Researcher: The target is the Mce-associated membrane protein from Intrasporangiaceae.

Target sequence: MVSRYYRDSVQGLYDPAKTNPSFFEASSIGSALVDNVNALNAAKAQKARLTGETKLKSVQHVDTDLAKDLKASPPTVPVVTFLVCYDVTGVNVLDRSGKSIVPTSRKATGLRLLGVVNYEYPSPDGWRVAYVQPKADKC

Starting minibinder: MKRKTISLRFAGLNIEAEVEEDEETGEIRVKKMRYKPDDSDEWEEEEIDTDEFLLFLILVKLFPF

Modeller: All structures and binding outcomes here are computed predictions, not measurements.

Researcher: What does K61V, in the binder's helix, do?

Modeller: It ranks worse. The lysine hydrogen-bonds to target Y5, S9 and N36. Valine keeps the contact with D35 and A39 and the backbone bond to R112, but its short, nonpolar side chain cannot make those other bonds, which probably explains the drop.

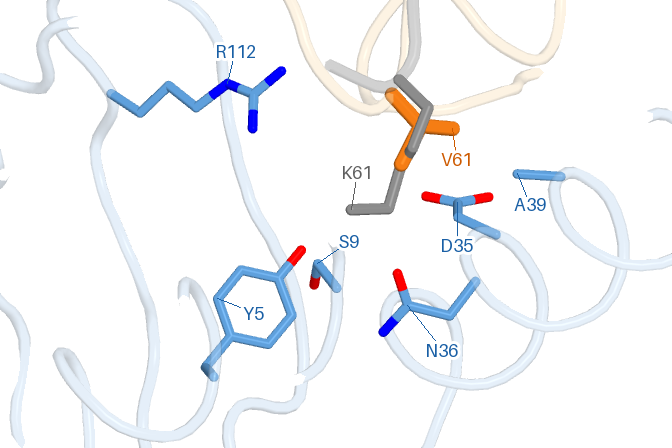
K61V beside target Y5, S9 and N36, with the old side chain gray, the new one orange and target residues blue. Only one of the repeated predictions is pictured each time, with dashes for its possible hydrogen bonds; a bond that most other predictions lack is treated as absent in the text.

Researcher: And V60W next door?

Modeller: That underperforms in silico. Tryptophan leans on target D35, but the backbone bond to R112 goes, and binder K61 loses its bond to target Y5. The bulky ring may unsettle its neighbour.

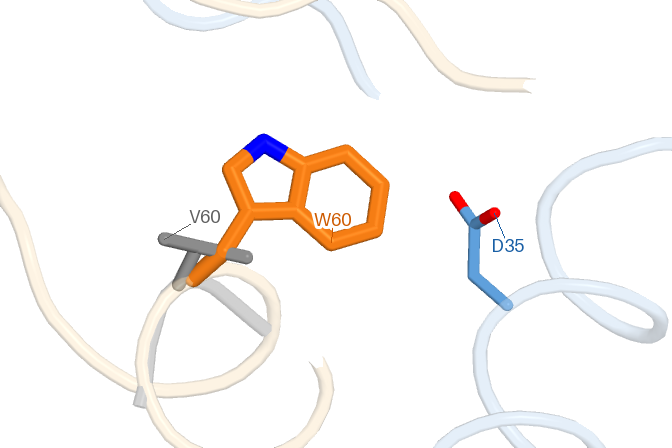
V60W with target D35.

Researcher: What about L62I with F65I, at the binder's C-terminal end?

Modeller: The ranking is essentially unchanged, so the starting design remains the running best. Either side chain at 62 rests against target L50. Position 65 goes from grazing target K107 to making a backbone hydrogen bond with it, to no evident benefit.

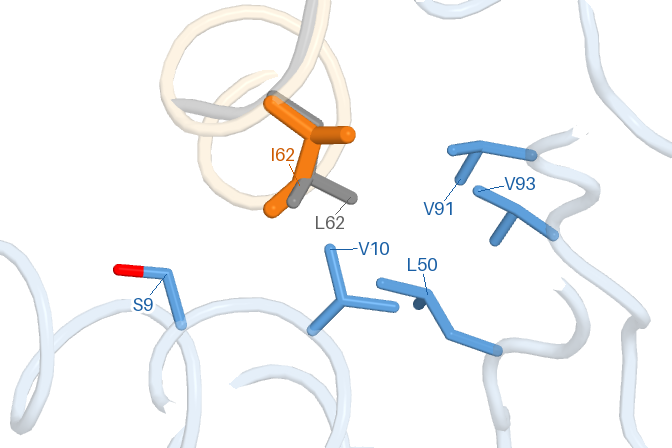
L62I near target L50, V91 and V93.

Researcher: How do L54I and P64Y fare?

Modeller: They rank far worse, and the binder cannot be placed reliably. Binder L54 had lain against A42 and Q46 on a target helix, while P64 nestled among target Y86, V88, K107, T109 and G110. Tyrosine may be too large there, and β-branched isoleucine suits helices less well, but their effects cannot be separated.

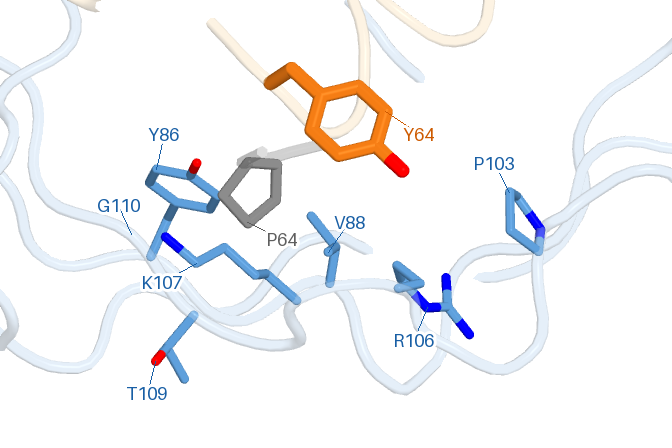
P64Y among target Y86, V88, K107, T109 and G110.

Researcher: What happens with P37L, in a binder loop?

Modeller: It ranks better and becomes the running best. Proline had no lasting hold on the target, whereas leucine reaches target P134, plausibly adding hydrophobic contact. Binder F10 also settles against target D35 and N38, and A11 makes a backbone bond to D35. Binder I6 and I28 lose contacts, as does V60 its bond to target R112.

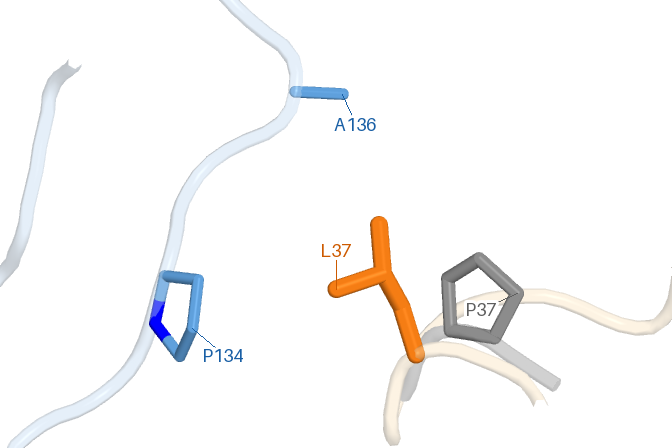
P37L near target P134 and A136, with the old binder laid onto the new pose.

Researcher: Suppose the next round combines L55A, K61Q, L62Q and P64V.

Modeller: That is far inferior by the score, with no dependable binding arrangement. The original residues touched target Q46 and I101 from position 55, Y5 and N36 from 61, L50 from 62, and the Y86 pocket from 64. Disturbing so many anchors together probably costs too much.

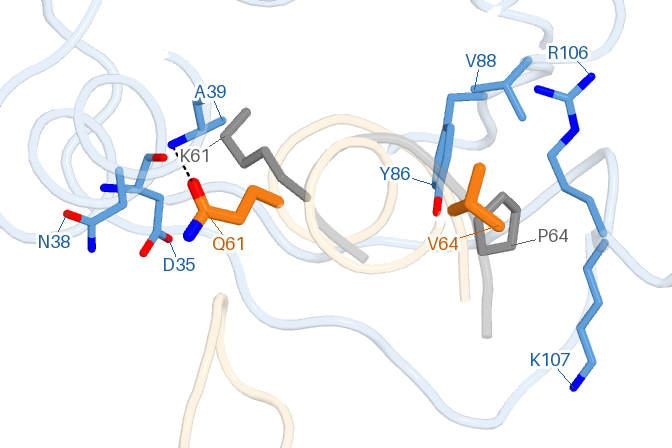
P64V and K61Q with target D35, A39, Y86 and V88.

Researcher: What about A11I, L54W, L59Y and F63W?

Modeller: Together they are predicted to weaken binding greatly. Binder I11 adds contact with target D35, W54 reaches A45, and Y59 hydrogen-bonds to the I101 backbone. However, W63 loses target V91, binder P64 loses V88, and binder L37 leaves P134. The larger side chains may crowd the interface.

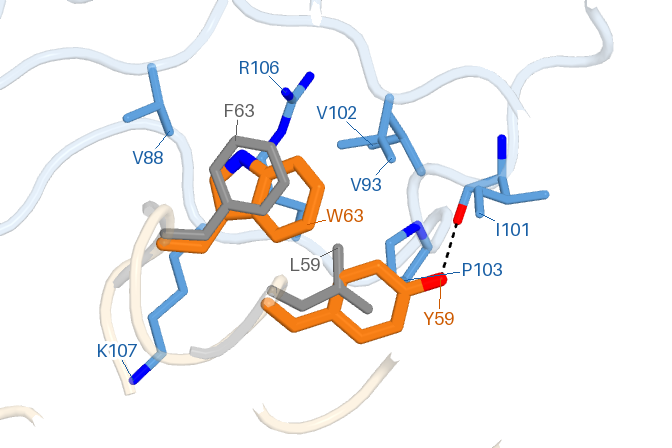
F63W and L59Y near target V88, V93, I101 and P103.

Researcher: And V60N with K61W?

Modeller: The pair ranks far worse. Position 60 only skims target R112 either way. Tryptophan at 61 covers target S9, D35, N36 and A39 but drops lysine's hydrogen bonds to Y5 and N36. As with valine, covering this polar site seems a poor substitute for bonding to it, though V60N may contribute.

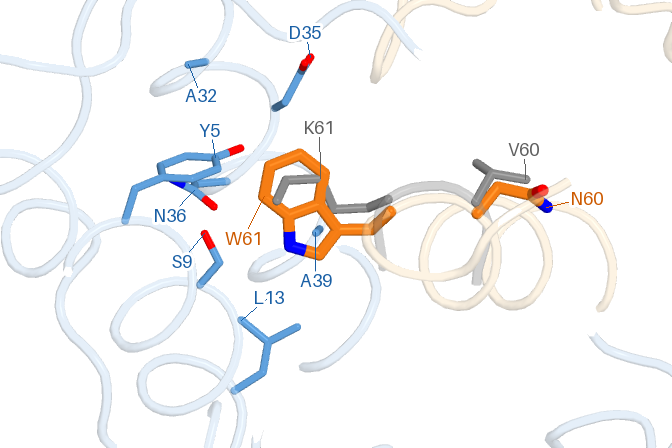
K61W and V60N near target Y5, S9, D35 and N36.

Researcher: Does D51N, in the binder's helix, change anything?

Modeller: It ranks about level and is not kept. Asparagine touches and hydrogen-bonds to target Q46 just as aspartate does, so the negative charge appears unnecessary.

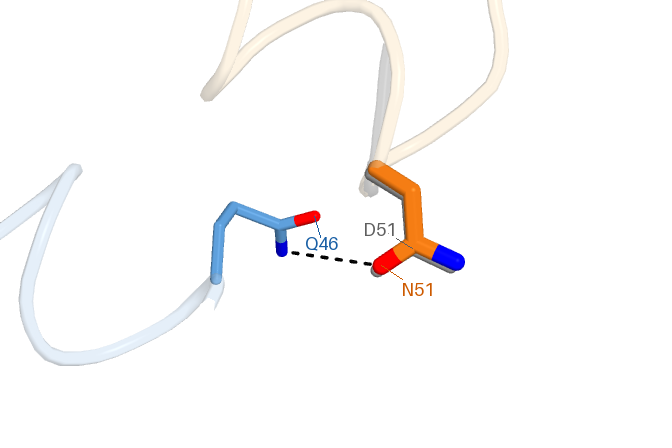
D51N with target Q46.

Researcher: What does L62I do when paired with F65L?

Modeller: This outperforms the running best in silico, and both mutations carry forward. Isoleucine keeps the contact with target L50. Leucine at 65 merely brushes target K107, where phenylalanine had a backbone bond to it and touched P134, so the contacts don't explain the gain. The earlier L62I pairing lacked P37L, which prevents a clean comparison.

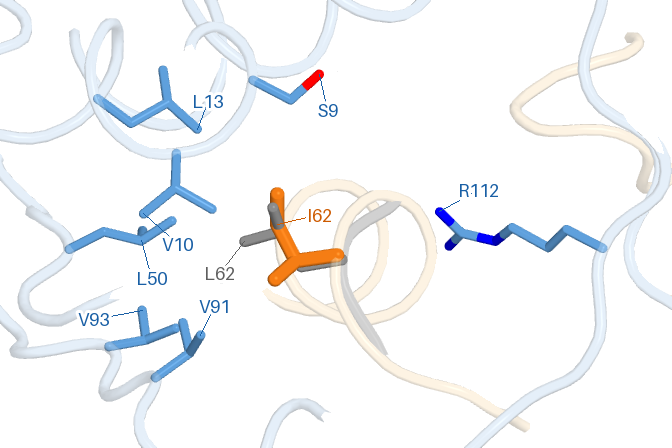
L62I near target L13, L50, V91 and V93.

Researcher: How about F10Y, A11K, G12M and L55Y?

Modeller: That set is far inferior by the score. Binder positions 10 to 12, where a strand turns into a loop, come away from the target, giving up D35 and N38. Binder L37 loses target P134, and binder D39 its salt bridge to K135. Y55 still meets target Q46 and I101, so the altered turn is the likelier cause.

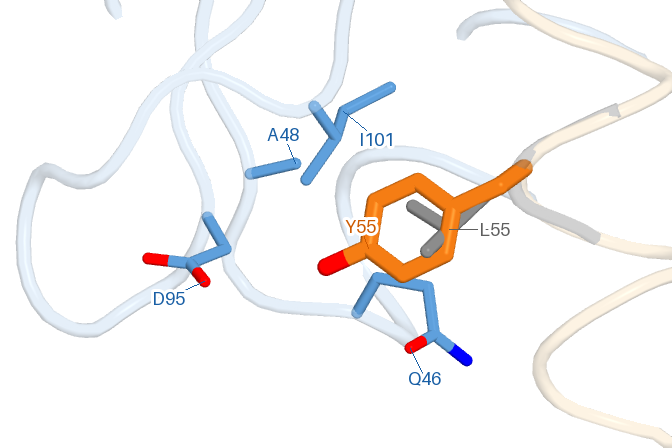
L55Y with target Q46, A48, D95 and I101.

Researcher: And a round with I48M, K61A, I62F and L65Q?

Modeller: It ranks worse. Binder position 48 stays clear of the target. F62 spreads from target L50 to S9, V10 and L13, and Q65 makes a backbone bond to K107. Alanine at 61 retains only the backbone bond to target R112, and losing lysine's polar network may outweigh those additions.

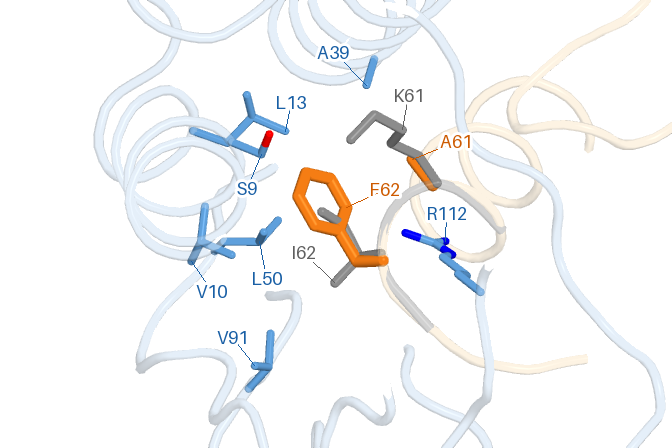
I62F and K61A near target S9, V10, L13 and L50.

Researcher: What comes of I58L with F63W?

Modeller: They underperform by a wide margin in silico. Leucine at 58 keeps target A43 but loses A42. Tryptophan extends to target L50 and N92, yet binder P64 loses V88, as in the earlier round containing F63W. The larger ring may displace that neighbour, although neither round isolates it.

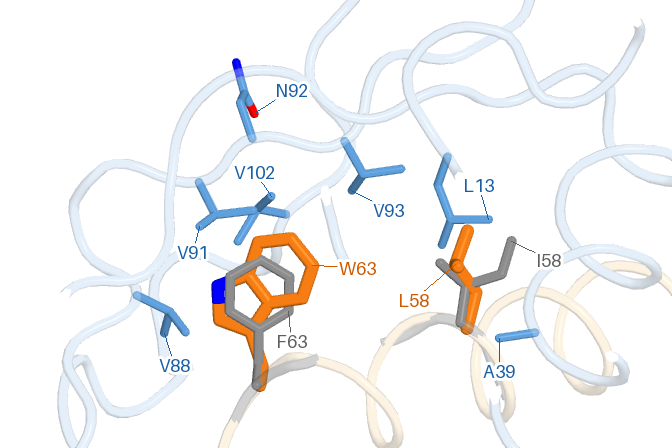
F63W and I58L near target V88, V91, N92 and V93.

Researcher: What about E20D, K36R, D39E and L55Y?

Modeller: These are predicted to strengthen binding, and all join the running best. Binder positions 20 and 36 remain off the interface, and 39 loses its salt bridge to target K135. Tyrosine at 55 adds target A48 to Q46 and I101, and binder V60 regains its backbone bond to R112. The broader ring is a plausible contributor, but no variant tests it alone.

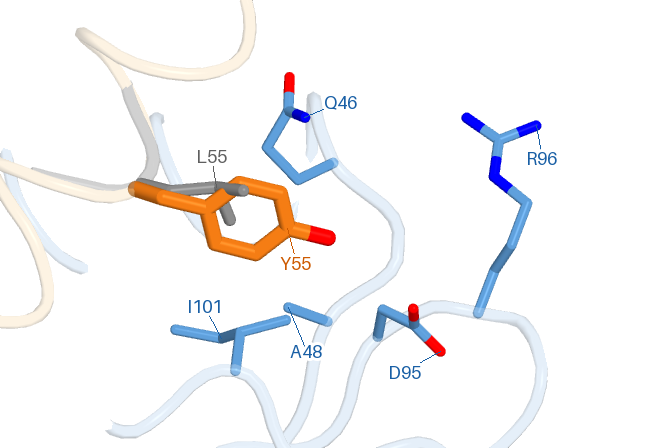
L55Y with target Q46, A48 and I101.

Researcher: What does L65Q do by itself?

Modeller: It ranks far worse. In the running best, L65 makes a backbone bond to target K107, which glutamine scarcely reaches. Binder F10 and A11 also let go of the target around D35, suggesting a shifted pose. Glutamine did make that bond in an earlier combination, so the loss seems to depend on its surroundings.

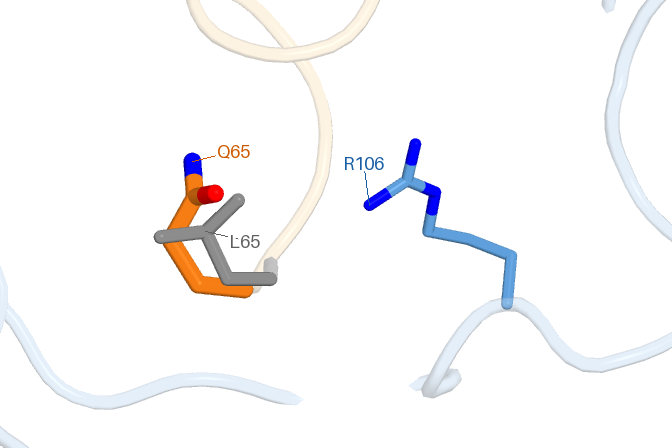
L65Q beside target R106.

Researcher: And F10H, D51Y, F63E and P64N?

Modeller: They are predicted to weaken binding sharply, leaving the binder's placement uncertain. Binder F10 had covered target D35 and N38, while D51 only grazed Q46. F63E puts a charge where a ring met target V88, V91, V93 and V102, and P64N makes the adjacent anchor polar. Both are likely costly, though individual blame is unclear.

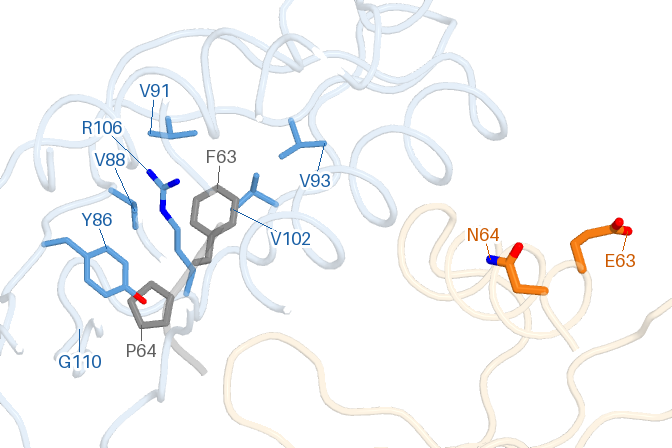
F63E and P64N near target Y86, V88, V91 and V93, with the variant laid onto the earlier design's pose.

Researcher: How do A11D and F63L compare?

Modeller: They are inferior by the score. Aspartate at 11 forms a salt bridge with target R112 but sits close to the like charge of D35. Leucine at 63 keeps target V88, V102 and R106 while losing V91 and V93. Repulsion, a less well filled pocket, or both could be responsible.

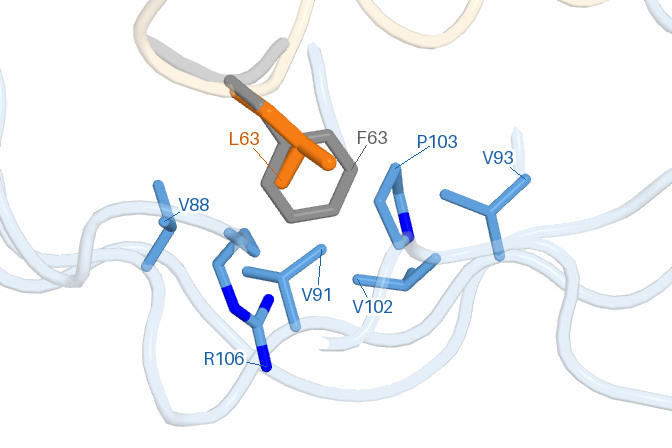
F63L among target V88, V91, V93, V102 and R106.

Researcher: Which design comes out on top overall?

Modeller: The one carrying E20D, K36R, P37L, D39E, L55Y, L62I and F65L. It ranks far better than the start, and its interface is predicted with confidence.

Final sequence: MKRKTISLRFAGLNIEAEVDEDEETGEIRVKKMRYRLDESDEWEEEEIDTDEFLYFLILVKIFPL

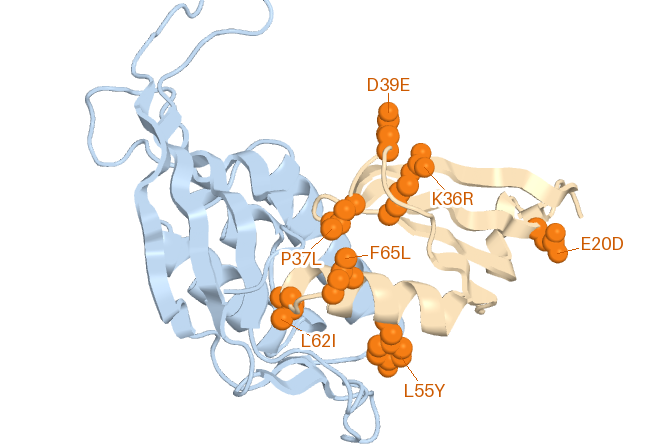
The final complex, with the target pale blue, the binder pale orange and side chains that differ from the start as orange spheres.

Researcher: So what does this target want from a binder?

Modeller: The predictions favor a largely hydrophobic helix and tail with one polar anchor. That anchor is lysine at binder 61, bonding to target Y5, S9 and N36. Phenylalanine at 63 fits the valine-rich patch around target V88, and proline at 64 fits beside Y86. Every variant altering these positions ranks lower, though most carry other mutations too.

Along the helix, the favored design has L54 and I58 against target A42, Y55 and L59 against I101, and I62 against L50, with leucine ending the tail at 65. A second foothold comes from binder F10 and small residues at 11 and 12 near target D35 and Q133, plus L37 on target P134. Binder 51 accepts aspartate or asparagine.

The predictions argue against tryptophan at 60, glutamine at 65 and removing the lysine at 61. More tentatively, they disfavor resizing or charging the side chain at 63, replacing the proline at 64, and putting bulk or charge into the turn at 10 to 12.